How does a binder grip a helix that mixes greasy side chains with charged ones? Methionine and phenylalanine offer surface to bury, but the lysine, arginine and asparagine beside them need polar partners or access to water. That is the problem posed by this site on an RNA-guided endonuclease of the InsQ/TnpB family from Bacillota.

The target sequence is: MIRAKKVRLCPTKEQEKQLWQSSGTARWIFNWTLKMQEMNHRFGGKFISNNDLRKHITKMKKRPKYVWLNNVSNNIAKQAVKDACDAYKKWFNSMTGKSCLKAEKTRFKSRKKSKPAFYNDTIKLKVKPKSVLLEKIGWVKTSEQLPMNRKYSNPRVSFDGKYWYISVGIDEEQPSTALNR

Our starting binder is a nanobody, numbered sequentially rather than by an antibody scheme: QVQLVESGGGLVQAGDSLTLSCAASGRTYIIKAMGWFRQHPGKEREFVASIVFEGELLYYADSVKGRFTISRDDVKNMVYLQMNSLKPEDTAVYYCAAALRPGPVGIAENYDYWGQGTQVTVSS

Computed backbone of the complex, before any changes:
Amino acid sequence: MIRAKKVRLCPTKEQEKQLWQSSGTARWIFNWTLKMQEMNHRFGGKFISNNDLRKHITKMKKRPKYVWLNNVSNNIAKQAVKDACDAYKKWFNSMTGKSCLKAEKTRFKSRKKSKPAFYNDTIKLKVKPKSVLLEKIGWVKTSEQLPMNRKYSNPRVSFDGKYWYISVGIDEEQPSTALNR
Amino acid sequence: QVQLVESGGGLVQAGDSLTLSCAASGRTYIIKAMGWFRQHPGKEREFVASIVFEGELLYYADSVKGRFTISRDDVKNMVYLQMNSLKPEDTAVYYCAAALRPGPVGIAENYDYWGQGTQVTVSS
Repeated sequence: MIRAKKVRLCPTKEQEKQLWQSSGTARWIFNWTLKMQEMNHRFGGKFISNNDLRKHITKMKKRPKYVWLNNVSNNIAKQAVKDACDAYKKWFNSMTGKSCLKAEKTRFKSRKKSKPAFYNDTIKLKVKPKSVLLEKIGWVKTSEQLPMNRKYSNPRVSFDGKYWYISVGIDEEQPSTALNR
Repeated sequence: QVQLVESGGGLVQAGDSLTLSCAASGRTYIIKAMGWFRQHPGKEREFVASIVFEGELLYYADSVKGRFTISRDDVKNMVYLQMNSLKPEDTAVYYCAAALRPGPVGIAENYDYWGQGTQVTVSS
């Protein structure tokens, strides 16, 4: 069983700059992906795969205009593309009747209205007493302990208007009945 | 109000490479996409490749994927078609085309301006 846990981060001033950079880059890539899918549709193309869009970003990073994309984890870019593709596909399937579920057209994320957020790679997430390791940012203190020695899923960092948080899924498999004390 | 001029065609041997160029002039800022079509004798024009300017989306016909590359130099208002591993069946007149509005890239009727064409001949 997967349970969500959300813990407040206590970043240094430098770490907070990196959190803002990471979330702004994730938002930009999400919006870029939606625009690419929309333009492609208008020109009669088939849905663009996550992999092809990631290859496109890799080429873009070599250009001076887009070199700033290299300042954050590649896993942020990978997940932002996937999130945008999934949202676009869900909306498209709803519109064409492939799904019974109604979905609103995926909206571009604005700086003022969207919650700043980004993905941290599950495999690279590490937890120690009152700290978590965020890729390319380092060990960030937490206000309380995340459960340690667990299988984590889908770590996301977000800002609620006042504080930064990390949210993770934790597999809370029941301990065996072999507890002897 | 847009003029397109192709260049770079010629006679080559199978396996060779060739680069076609398309120079756009006039009111080029209204162009949304440019592409290449080719016409074999007695047949209708067929889609080869196109580039959508916003986002630099690239499209290729299945018959040329992996061998041809379309690219753009927006400073010079040039679009290029790099043709590698040429085959005799690539022999055709190649036309540059420009579209002013979004629409399926593989449909010739969606392109508003056309060049005069350049001959590419690939001998075995």

All structures and outcomes here are computational, with a prediction deciding each verdict in place of an assay.

The nanobody's CDR2 lies against the target's helical K35, M36, M39 and N40 and reaches its H56 and R63. CDR3 meets the end of that helix, at the target's R42 and F43. We compare each mutant with the parent, meaning the best design so far.

Is the nanobody a worse binder after P102->Q? Yes, it is predicted to bind far worse. In CDR3, the proline packs against the target's R42 and F43, whereas the glutamine mutant cannot be placed with confidence. Proline's ring may both supply a compact nonpolar surface and hold the loop in shape.

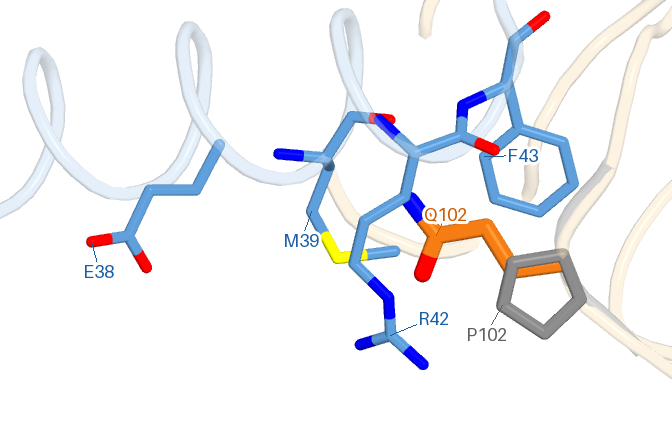
P102->Q, laid onto the parent's pose near target E38, M39, R42 and F43, with the old side chain gray, the new one orange and target residues blue. The close-ups each come from a single predicted structure, whose polar contacts are dashed; a bond that most other predictions lack is treated as absent in the text.

Would the V52->M mutant bind less well than the parent? Yes, much less well, by prediction. This CDR2 valine rests against the target's F43, and with methionine no dependable pose emerges. Both are hydrophobic, so the space probably suits a short, branched side chain better than a long, flexible one.

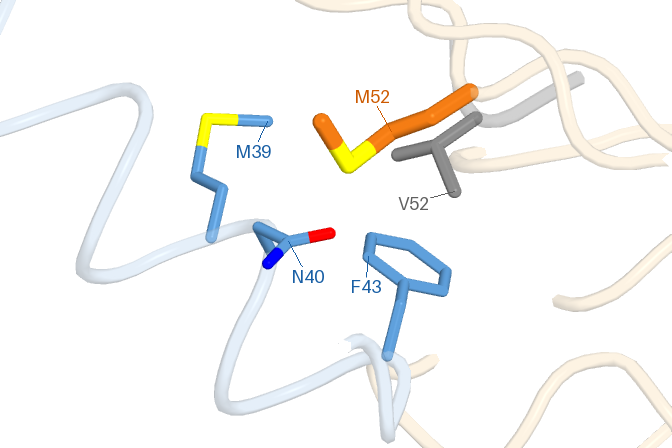
V52->M with target M39, N40 and F43.

Is L57->F something we'd regret ordering? Probably, since predicted binding falls sharply. The CDR2 leucine nestles among the target's M36, M39 and N40. Phenylalanine leaves the complex uncertain, perhaps because a broad, flat ring fits that spot poorly.

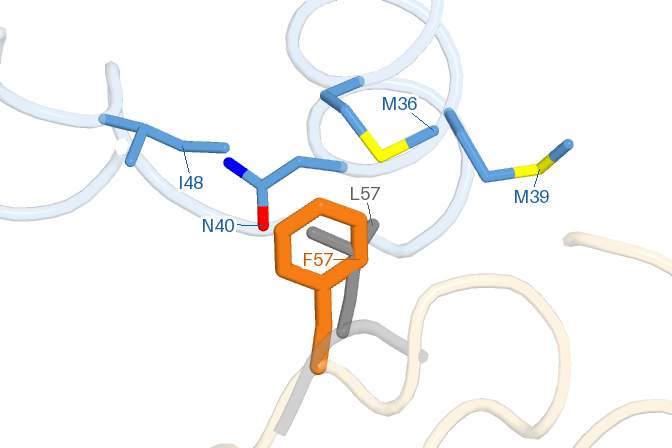
L57->F with target M36, M39, N40 and I48.

If the parent acquires P102->E, which way does binding move? Steeply downward, the prediction says. Glutamate could in principle pair with the target's R42, but the proline's packing on R42 and F43 gives way to no reliable arrangement. As with glutamine, losing the ring is the likely cost.

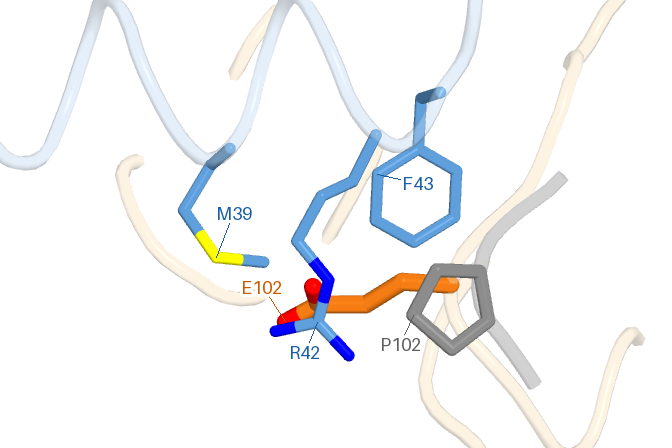
P102->E, laid onto the parent's pose near target M39, R42 and F43.

Tighter or looser after Y59->H? Much looser, as modelled. This CDR2 tyrosine hydrogen-bonds to the target's N40, while the histidine mutant finds no convincing position. Histidine can form hydrogen bonds too, but it may lack the reach.

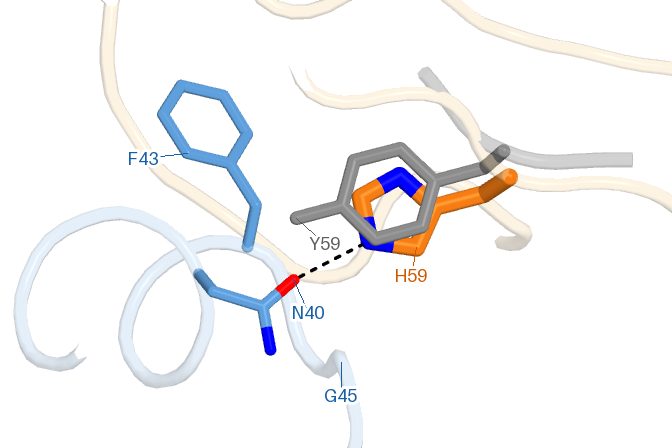
Y59->H with target N40, F43 and G45.

Does G55->H make a worse binder? Yes, the computed loss is large. The CDR2 glycine uses its backbone to hydrogen-bond with the target's H56. Histidine has the same backbone atoms, yet the pose becomes unreliable, and the contacts do not tell us why.

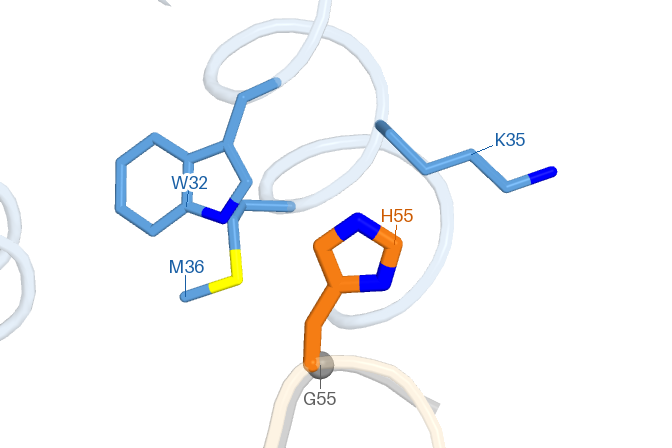
G55->H with target W32, K35 and M36.

Would the L57->V mutant hold the target less well? Yes, far less well in the prediction, which no longer settles on a complex. Valine is one carbon shorter and probably cannot cover the target's M36, M39 and N40 as leucine does. Alongside phenylalanine, it suggests that being hydrophobic is not enough here.

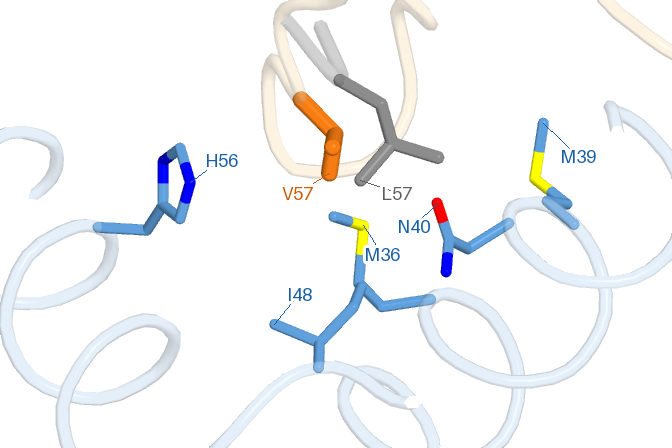
L57->V with target M36, M39, N40, I48 and H56.

Would we regret ordering R101->P? Probably, as expected binding drops heavily. This CDR3 arginine only grazes the target's F43, yet the mutant has no trustworthy pose. So small a contact hardly explains the loss, though a second proline beside the binder's P102 could distort the loop.

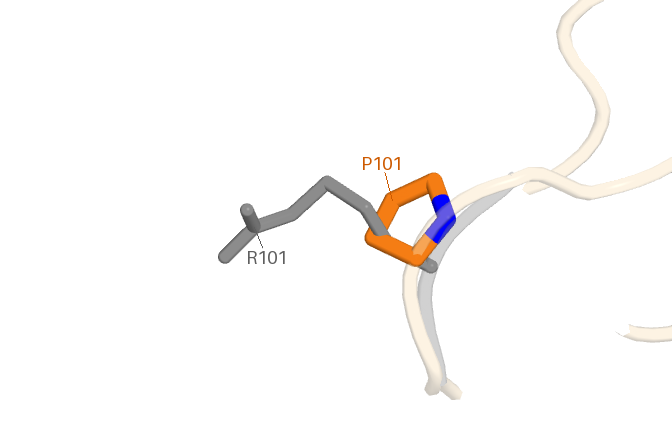
R101->P, laid onto the parent's pose, with no target residue close enough to draw.

Suppose the parent takes on Y59->S: where does binding go? Far downward, by prediction. Serine keeps a hydroxyl but holds it close to the backbone, presumably too far away to replace tyrosine's bond to the target's N40. The binder's placement is again unresolved.

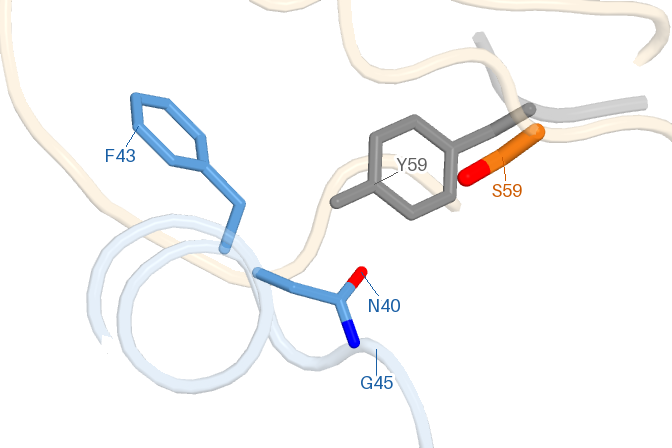
Y59->S with target N40, F43 and G45.

Tighter or looser after G106->R? Tighter, according to the prediction. Neither glycine nor arginine at this CDR3 position touches the target consistently, and the binder's A33, in CDR1, even loses its packing on the target's F43. The contacts leave the gain unexplained, although replacing a glycine might stiffen the loop. This mutant becomes the parent.

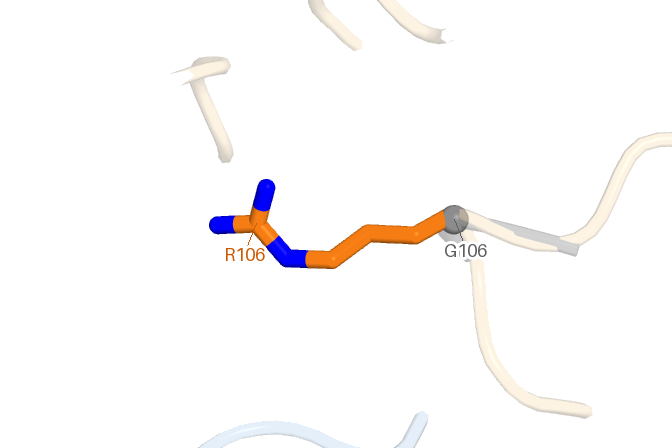
G106->R, with no target residue close enough to draw.

Is this new parent a worse binder after E56->D? No, it is predicted to bind about the same. Glutamate and the shorter aspartate each form a salt bridge from CDR2 to the target's R63, whose long, flexible side chain can presumably adjust. The parent keeps its glutamate.

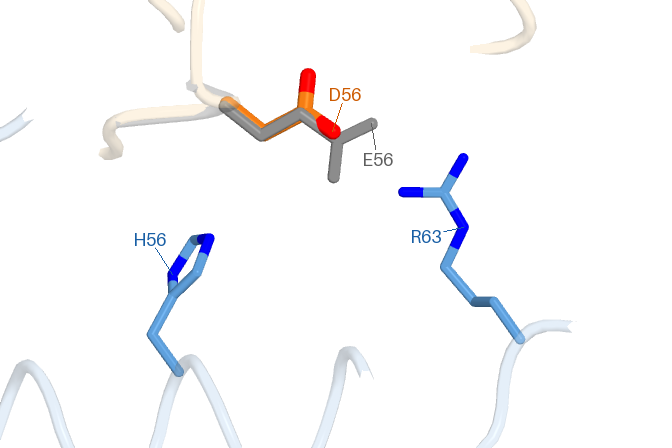
E56->D with target H56 and R63.

Would L57->A bind less well than the parent? Yes, modelled binding is much weaker, and no clear pose survives. A lone methyl group would leave bare most of what leucine covers on the target's M36, M39 and N40.

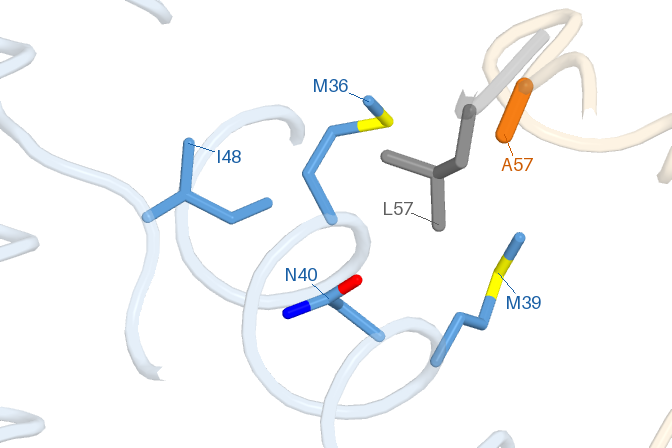
L57->A with target M36, M39, N40 and I48.

Is G103->R an order we'd regret? No, it improves predicted binding. The CDR3 glycine makes a backbone-to-backbone hydrogen bond with the target's R42, whereas arginine merely brushes R42 and F43. Next door, however, the binder's P104 now packs against the target's G44, so the benefit may come from the loop settling differently. The parent now carries G103->R/G106->R.

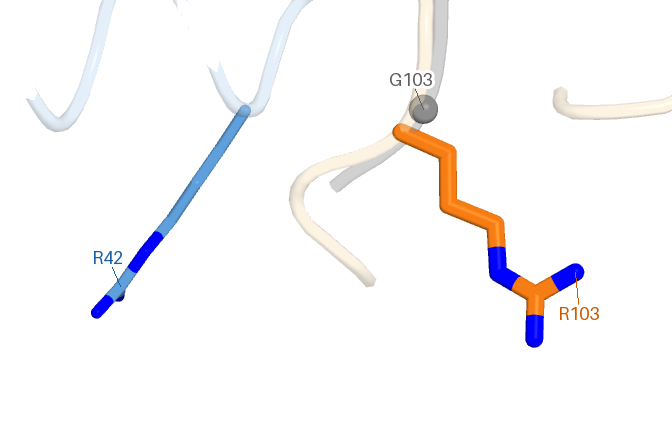
G103->R with target R42.

If that parent acquires L57->R, which direction does binding take? Sharply downward, the calculation suggests. Leucine's packing on the target's M36, M39 and N40 is replaced by no credible pose. Arginine is probably the wrong shape, and it brings a charge to a largely nonpolar patch.

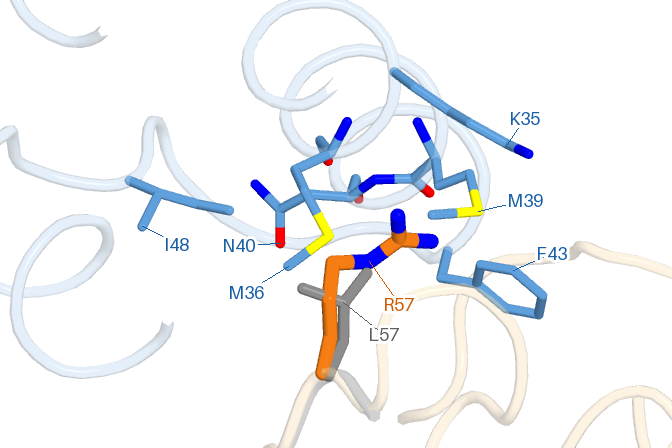
L57->R, laid onto the parent's pose near target K35, M36, M39, N40, F43 and I48.

Tighter or looser after Y59->N? Looser, as computed. The hydrogen bond to the target's N40 disappears, and asparagine makes no lasting contact in its place. The binder's A33 regains the target's F43, evidently without making up the difference. Like histidine and serine, asparagine seems too short for the job.

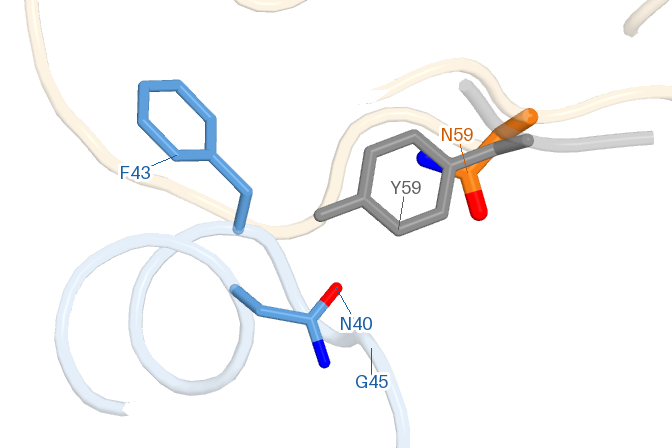
Y59->N with target N40, F43 and G45.

Is the nanobody worse off after I30->R? No, predicted binding is about the same. Neither side chain at this CDR1 position has a persistent contact with the target, which may be why so large a chemical change matters so little. The isoleucine stays.

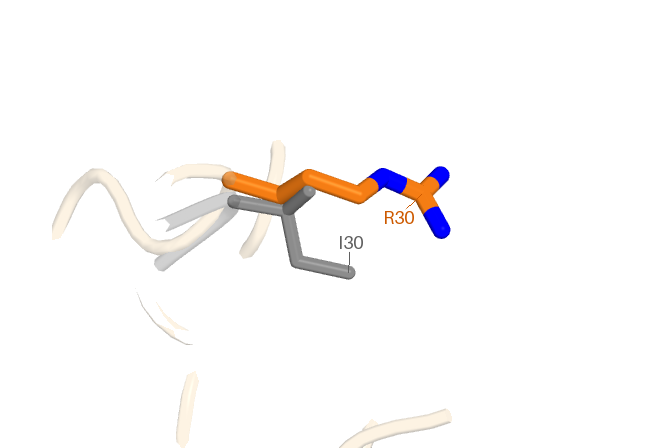
I30->R, with no target residue close enough to draw.

Would the G55->F mutant bind less well? No, about as well, by prediction. Phenylalanine keeps the backbone bond to the target's H56 and adds packing on its W32, K35, M36 and M39, while the binder's A33 returns to the target's F43. But the binder's E54 loses both its salt bridge to K35 and its packing on M39, so gains and losses may cancel.

Bulk alone is therefore a poor explanation for the histidine result, although that mutant had a different parent. The glycine stays.

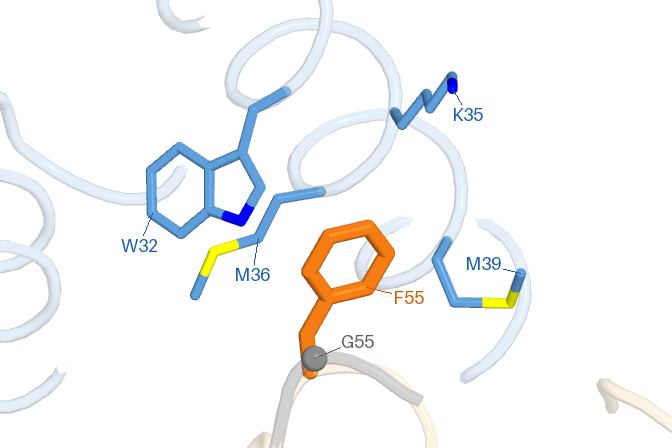
G55->F with target W32, K35, M36 and M39.

Would we regret ordering K32->R? Not really, since predicted binding is essentially unchanged. The CDR1 lysine skims the target's F43, and arginine skims both M39 and F43. The charge is the same and the contact remains marginal, so the parent stands.

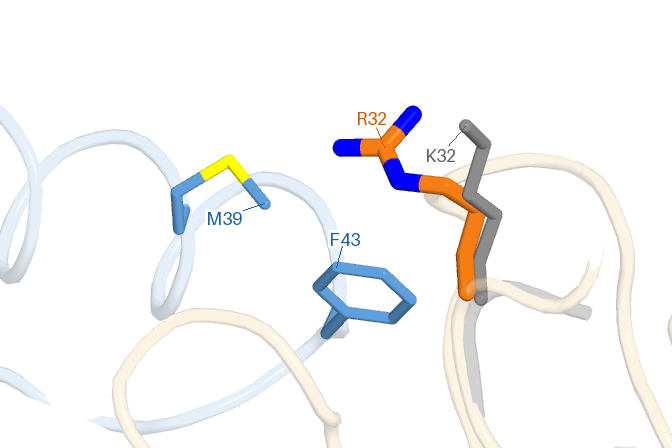
K32->R with target M39 and F43.

The best design overall is thus G103->R/G106->R. It is predicted to bind far better than the starting nanobody, with moderate confidence in the modelled interface.

Its sequence is: QVQLVESGGGLVQAGDSLTLSCAASGRTYIIKAMGWFRQHPGKEREFVASIVFEGELLYYADSVKGRFTISRDDVKNMVYLQMNSLKPEDTAVYYCAAALRPRPVRIAENYDYWGQGTQVTVSS

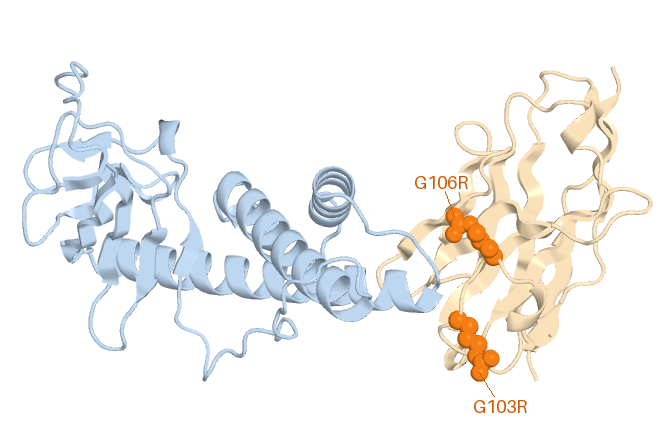
The final complex, with the target pale blue, the binder pale orange and the side chains that differ from the start shown as orange spheres.

So what does this target want? The predictions favor closely fitted nonpolar side chains on its helix: the binder's L57 against M36, M39 and N40, and its V52, P102 and V105 around F43, with P104 on G44. They favor a long hydrogen-bonding side chain, the binder's Y59, to reach the target's N40. The final model also keeps a salt bridge from the binder's E54 to the target's K35, and backbone hydrogen bonds from its G55 and V105 to the target's H56 and F43. Either acid serves at binder position 56, though the bridge to R63 is not among the final design's steady contacts.

The predictions also favor arginine over glycine at binder positions 103 and 106, apparently for indirect reasons, since neither arginine grips the target. They count against resizing or charging L57, shortening Y59, lengthening V52, trading P102 for a polar residue, and placing proline at 101 or histidine at 55. They give no reason to add contacts for their own sake, especially where new packing displaces an existing interaction.